# Reading a nanobody interface with a NUDIX hydrolase

A phenylalanine on one of the target's strands marked this site, with its aromatic ring among aliphatic and charged neighbours. The target was a NUDIX hydrolase from Actinomycetes, and the binder was a nanobody. Nobody measured binding here: every structure and outcome was a computed prediction.

Target sequence: MTPHLRPSVRAIVLDENDRILLCRFDFPHPVVPEQSKAVWAAPGGGVEPGEDRLTALRRELREETGLAIVAEPPHVWHQEVVAADVAPGFDGVINDYFLVRTNHFQPRGELTDDQLAAENLAAFRWWQLSEIAAHRGPELFSPRDLTTPLTALLTVGTPDQPVQLGL

Starting nanobody: EVQLVESGGGVVQPGRSLRLSCAASGFNIRLFFMHWVRQAPGKGLEWIGNILNPERIDYNPSLKSLVTISRDDSTNTLYLQMNSLRAEDTAIYYCARDPILFGYGGLDYWGKGTLVTVSS

Predicted complex (target, then binder):
Amino acid sequence: MTPHLRPSVRAIVLDENDRILLCRFDFPHPVVPEQSKAVWAAPGGGVEPGEDRLTALRRELREETGLAIVAEPPHVWHQEVVAADVAPGFDGVINDYFLVRTNHFQPRGELTDDQLAAENLAAFRWWQLSEIAAHRGPELFSPRDLTTPLTALLTVGTPDQPVQLGL
Amino acid sequence: EVQLVESGGGVVQPGRSLRLSCAASGFNIRLFFMHWVRQAPGKGLEWIGNILNPERIDYNPSLKSLVTISRDDSTNTLYLQMNSLRAEDTAIYYCARDPILFGYGGLDYWGKGTLVTVSS
Repeated sequence: MTPHLRPSVRAIVLDENDRILLCRFDFPHPVVPEQSKAVWAAPGGGVEPGEDRLTALRRELREETGLAIVAEPPHVWHQEVVAADVAPGFDGVINDYFLVRTNHFQPRGELTDDQLAAENLAAFRWWQLSEIAAHRGPELFSPRDLTTPLTALLTVGTPDQPVQLGL
Repeated sequence: EVQLVESGGGVVQPGRSLRLSCAASGFNIRLFFMHWVRQAPGKGLEWIGNILNPERIDYNPSLKSLVTISRDDSTNTLYLQMNSLRAEDTAIYYCARDPILFGYGGLDYWGKGTLVTVSS
């Protein structure tokens, strides 16, 4: 039985001081408190039908952050999560992560405020690894254990093959 | 097929304790935030709390001292322990699945609920 997984691409965007750029996604619900419904995740999104991963990554980065990339960045992490009926037509997700090193910048993409709201994207922040590790607030990070693979990336460098992530 | 089935409700005297169960099937409960929500007669929905893992459990502050949420991954079951029950805790209690970690809002699957009546 082969699950039908939604393909997504993400950029691990690092500045010259090894800060990672993350997007805050808010998922407000009339019953669930707002502070319990937020996730910090790498910029990126789903691969559209007929679109290859590099095209999707370029599109998502320009739309969300304004960052333009030319060369194909290294594929550093791969994550598959099987979860029944998480989205129509899918039995889970694939997240492929690509390392993008750049100078520090203020994210300003092509999406309007209304378009960002439609994607639940509420904020951007450059995080130091130590800030992520010490974070005690209600927001989540994606992947759930971001600090372990990010520590390895910063200390060991680009892996020969993509690291297989858990949740 | 994703299903959530609550059980453990019933009539209970004030001051007593009760443990509710939510049996999940068709998915692995550890992959999601799972929520407990209740609805008292004639009232709106009230969030009780959620759990992602044993180190990440959040509660409605007004209920925090009265409830404990836990889960058993080996049986794919979510629990709600309620203590010192009061008449105002009379409600239908629901468990619900939260797809937030997959980038989706809302609570996508709900159980049918289990009725708890606190009455002397």

Numbering ran sequentially along each chain, without an antibody scheme.

## Trial 1: Gly103 to Pro

Gly103 to Pro made the modelled interaction much weaker than the start. This CDR3 glycine had only grazed target Phe27, and with proline the nanobody could not be placed reliably. The ring may have restricted the loop's backbone.

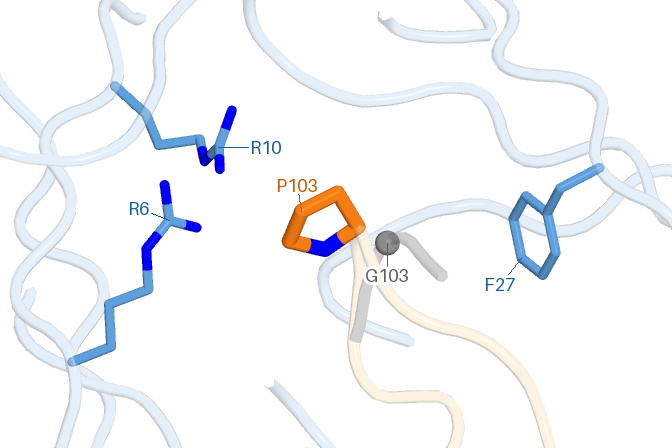
Gly103 to Pro, with the old residue gray, the new one orange, and target Arg6, Arg10 and Phe27 blue. The close-ups each come from a single predicted structure, whose polar contacts are dashed; only those that persist from model to model count as bonds in the text.

## Trial 2: Asn53 to Asp

Asn53 to Asp was predicted to be helpful and was carried forward. Neither residue, in CDR2, held a steady contact with the target. Elsewhere, packing against target Leu140 and Val86 thinned, so the contacts did not explain the gain.

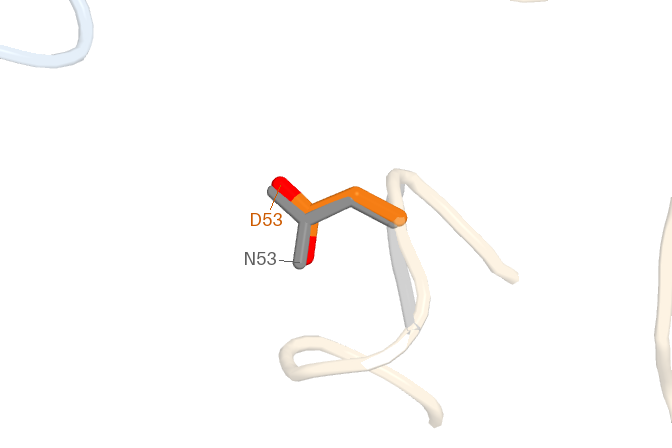
Asn53 to Asp, with no target residue near enough to draw.

## Trial 3: Phe102 to Leu

Phe102 to Leu was computed to be unfavorable against the best design so far. The CDR3 ring had covered target Val81, Ala83, Val86 and Val93, whereas leucine reached only Val81 and Val86. This hydrophobic patch probably suited the broader side chain.

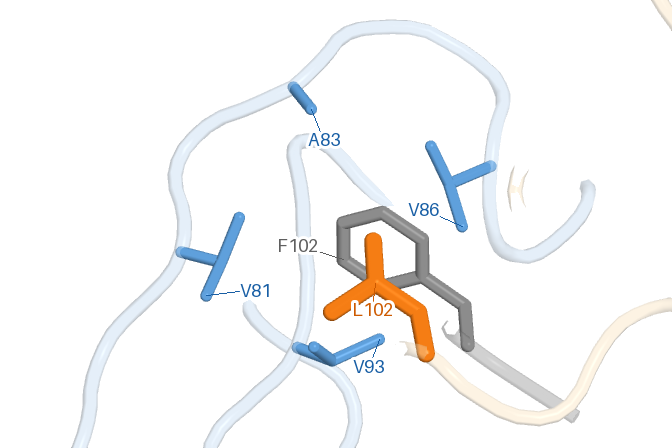
Phe102 to Leu, with target Val81, Ala83, Val86 and Val93.

## Trial 4: Leu31 to Phe

Leu31 to Phe was predicted to be harmless but no better, and was not kept. In CDR1, leucine had touched target Val81 and Leu167. Phenylalanine retained Leu167 and traded Val81 for Arg144 and Gly166, apparently an even exchange.

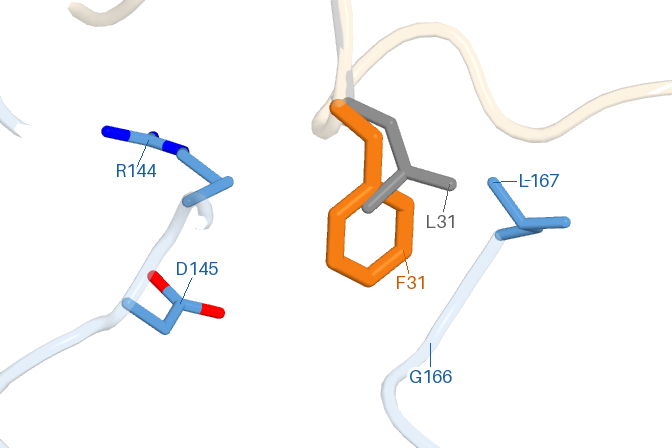
Leu31 to Phe, with the old binder overlaid on the new pose beside target Arg144, Asp145, Gly166 and Leu167.

## Trial 5: Asp108 to Thr

With Asp108 to Thr, the modelled interaction got weaker. The CDR3 aspartate had hardly reached target Asp85, while threonine packed against it and formed a hydrogen bond. However, binder Val2, Leu31 and Phe32 lost packing on target Ala84, Val81 and Val86, respectively, which may have outweighed the local gain.

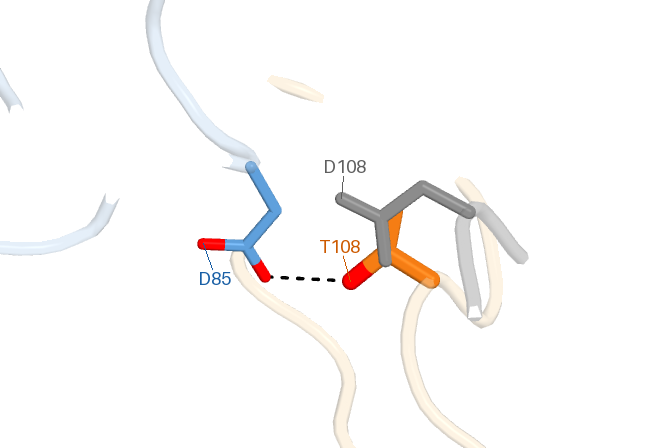
Asp108 to Thr, beside target Asp85.

## Trial 6: Leu52 to Arg

Leu52 to Arg was predicted to be harmful. The CDR2 leucine had rested against target Arg144, which the new arginine only brushed. Repulsion between the positive charges was a plausible cause.

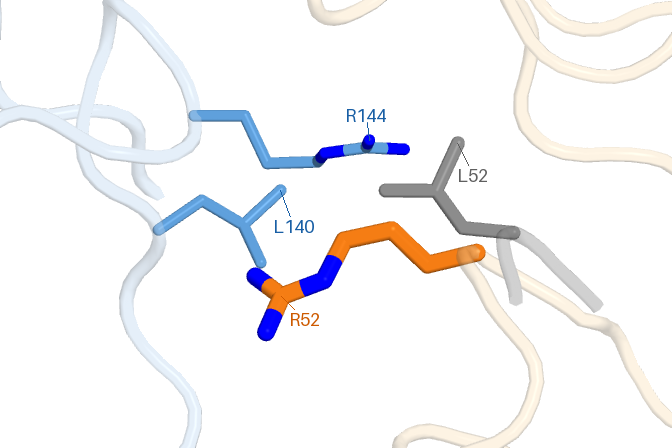
Leu52 to Arg, with target Leu140 and Arg144.

## Trial 7: Gly105 to Ala

Gly105 to Ala left the modelled interaction about the same, so glycine stayed. It had skimmed target Phe27 from CDR3, while alanine packed against target Pro28. Losses elsewhere, including binder Arg97's hydrogen bond to the backbone of target Asp85, perhaps offset that contact.

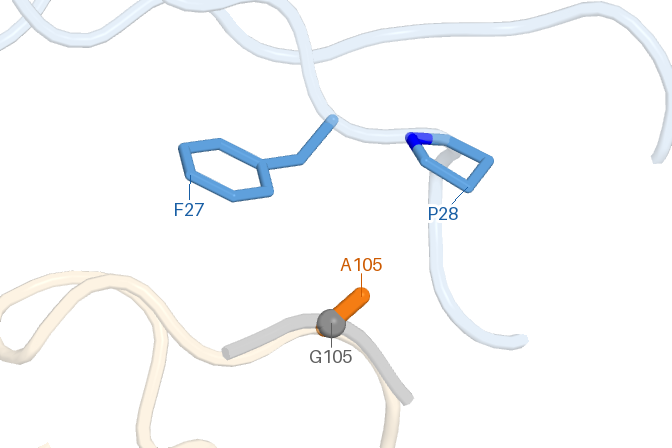
Gly105 to Ala, with target Phe27 and Pro28.

## Trial 8: Phe102 to Tyr and Tyr104 to Glu

Together, Phe102 to Tyr and Tyr104 to Glu were computed to be strongly unfavorable. Position 102 lost target Ala83 and Val93, while position 104 gave up target Ala87 and only grazed Phe27 and Val86. Adding a hydroxyl and a charge probably suited this nonpolar surface poorly, though neither mutation could be blamed alone.

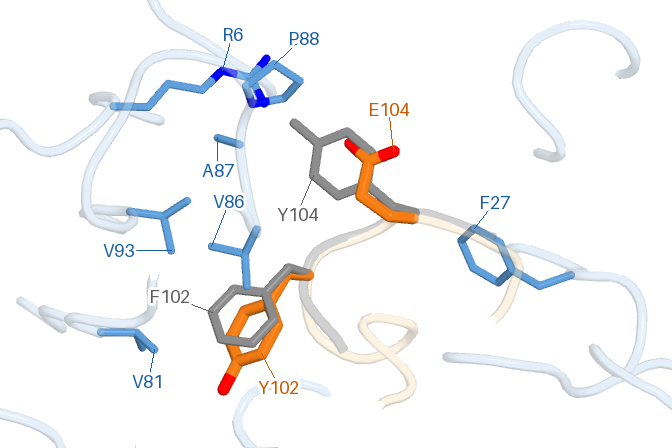
Phe102 to Tyr and Tyr104 to Glu, with target residues including Phe27, Val81, Val86, Ala87 and Val93.

## Trial 9: Gly103 to Leu

Gly103 to Leu made the modelled interaction stronger and joined Asp53 in the best design so far. Where glycine had scarcely met target Phe27, leucine packed against it and against Arg10, Val39, Ala41 and Ser142. The pose shifted, and binder Arg30 gained a salt bridge to target Asp145. Leucine probably filled empty space without proline's backbone constraint.

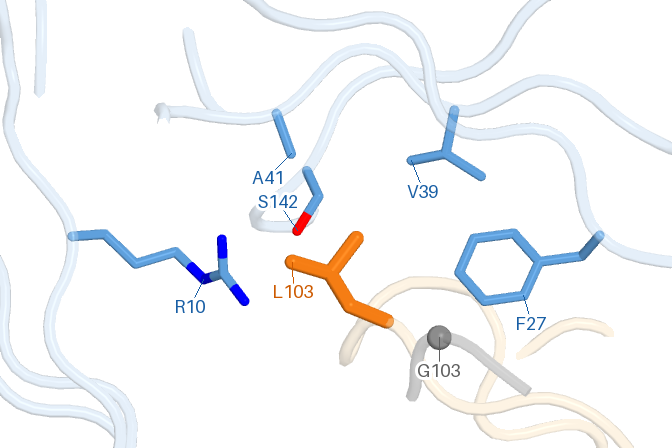
Gly103 to Leu, with target Arg10, Phe27, Val39, Ala41 and Ser142.

## Trial 10: Leu101 to Val and Tyr109 to Pro

Leu101 to Val and Tyr109 to Pro were computed to be favorable together, and both CDR3 mutations were kept. Valine preserved leucine's packing on target Leu140 and Arg144 and its backbone hydrogen bond to Ser142. Proline gave up tyrosine's contacts with target Ala83 and Ala84.

Elsewhere, binder Phe32 and Leu52 gained packing on target Leu167 and Leu140, respectively. Binder Arg30 left the like charge of target Arg144 but lost its salt bridge. This rearrangement may have helped, though neither mutation was tested alone.

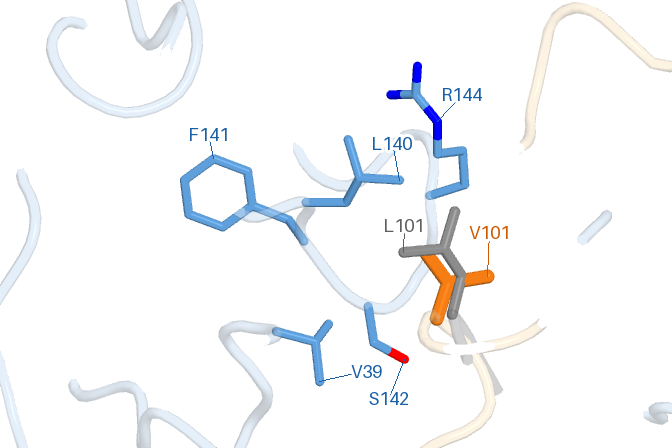
Leu101 to Val, with target Val39, Leu140, Phe141, Ser142 and Arg144.

## Trial 11: Arg56 to Asn and Val101 to Leu

After Arg56 to Asn and Val101 to Leu, the modelled interaction got much weaker. Asparagine removed a CDR2 positive charge near target Arg136 but made no lasting contact. Leucine kept target Leu140 and Ser142 but lost Arg144, as did binder Leu31 in the shifted pose. That loosening may have mattered, but the mutations' effects could not be separated.

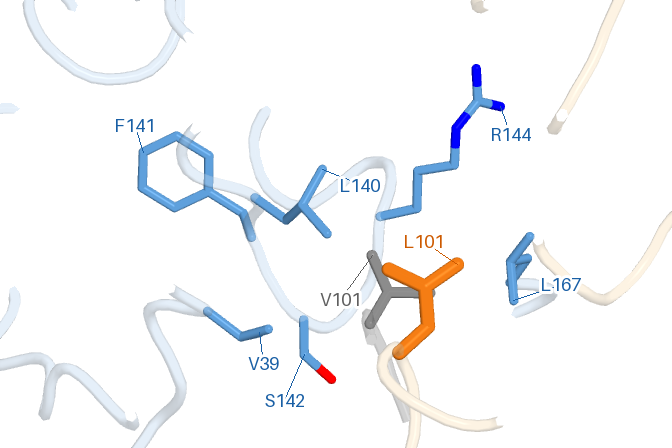
Val101 to Leu, with target residues including Leu140, Ser142, Arg144 and Leu167.

## Trial 12: Ile100 to Leu

Ile100 to Leu was predicted to be very harmful. Both isomers packed from CDR3 against target Phe27, Lys37, Ala38 and Val39, and leucine even added Leu140. These contacts did not explain so large a loss. Isoleucine's branching next to the backbone may have helped shape the loop.

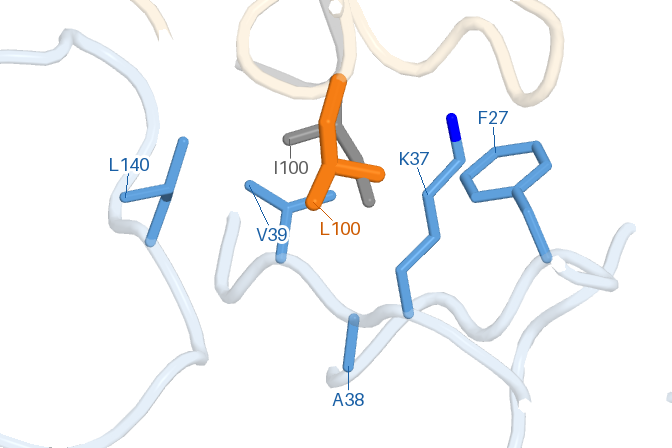
Ile100 to Leu, with target Phe27, Lys37, Ala38, Val39 and Leu140.

## Trial 13: Tyr104 to Arg

Tyr104 to Arg weakened the modelled interaction. The CDR3 tyrosine had lain against target Asp85 and Val86. Arginine instead hydrogen-bonded to the Val86 backbone, and the pose moved. The bond apparently could not replace the ring's packing.

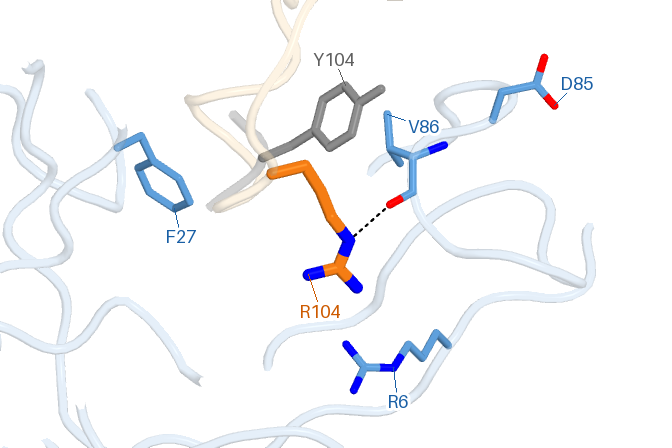
Tyr104 to Arg, with target Arg6, Phe27, Asp85 and Val86.

## Trial 14: Ile100 to Trp

Ile100 to Trp was computed to be strongly unfavorable. Isoleucine had fitted against target Phe27 and Lys37 through Val39, but tryptophan yielded no dependable pose. Its rings were possibly too bulky for that space.

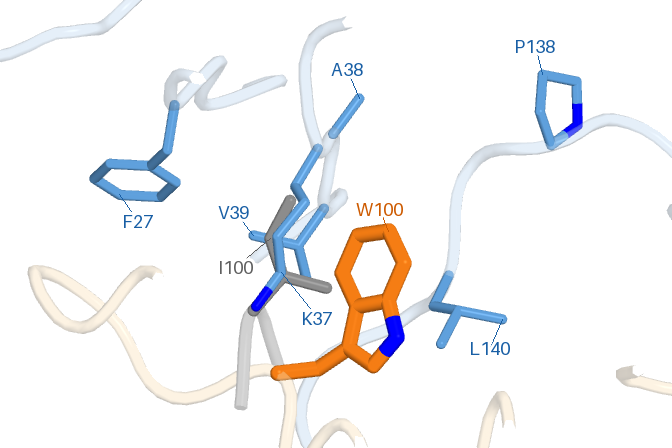
Ile100 to Trp, with target Phe27, Lys37, Ala38, Val39, Pro138 and Leu140.

## Trial 15: Ile100 to Met

Ile100 to Met was predicted to be harmful. Methionine kept target Lys37 and Val39 and reached Leu140, but lost Phe27 and Ala38. A flexible, unbranched chain seemed a poor substitute for isoleucine's compact shape.

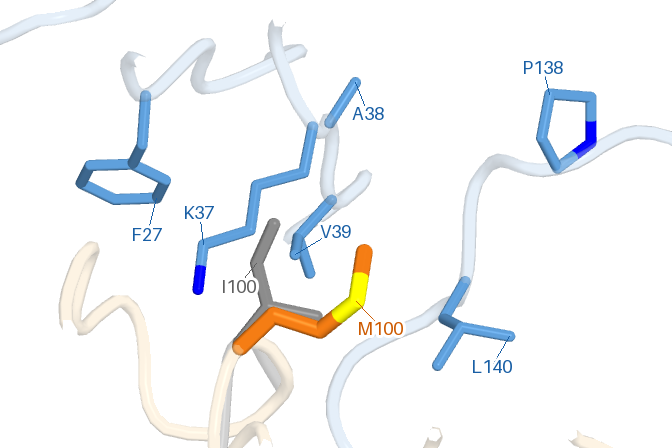
Ile100 to Met, with target Phe27, Lys37, Ala38, Val39, Pro138 and Leu140.

## What this target wanted

The best design overall came from trial 10 and carried Asn53 to Asp, Leu101 to Val, Gly103 to Leu and Tyr109 to Pro. Its modelled interaction was much stronger than the start's, with a confidently predicted interface.

Final nanobody: EVQLVESGGGVVQPGRSLRLSCAASGFNIRLFFMHWVRQAPGKGLEWIGNILDPERIDYNPSLKSLVTISRDDSTNTLYLQMNSLRAEDTAIYYCARDPIVFLYGGLDPWGKGTLVTVSS

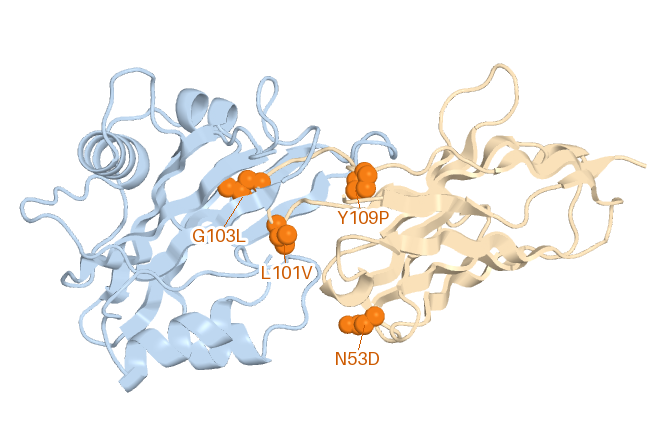
The final complex, with the target pale blue, the binder pale orange, and side chains differing from the start as orange spheres.

The predictions favored a hydrophobic CDR3 with particular shapes: isoleucine at 100 against target Phe27 and Val39, phenylalanine at 102 over Val81 and Val86, and tyrosine at 104 along Asp85 and Val86. Leucine at 103 finished against target Phe25 and Ala41. Valine at 101, on target Leu140 and Arg144, was supported only by paired mutations, as was proline at 109. Aspartate at 53 was favored for reasons the contacts left open.

Around that core, binder Asp98 formed a salt bridge with target Lys37. Binder Leu31 met target Arg144, binder Phe33 and Leu52 covered target Leu140, and framework Val37 and Trp47 rested on target Val31.

The predictions disfavored proline at 103, leucine at 102, arginine at 52 or 104, threonine at 108, and the pairs Tyr102 with Glu104 and Asn56 with Leu101. They also disfavored every replacement tried for Ile100, where shape appeared to matter beyond hydrophobicity alone.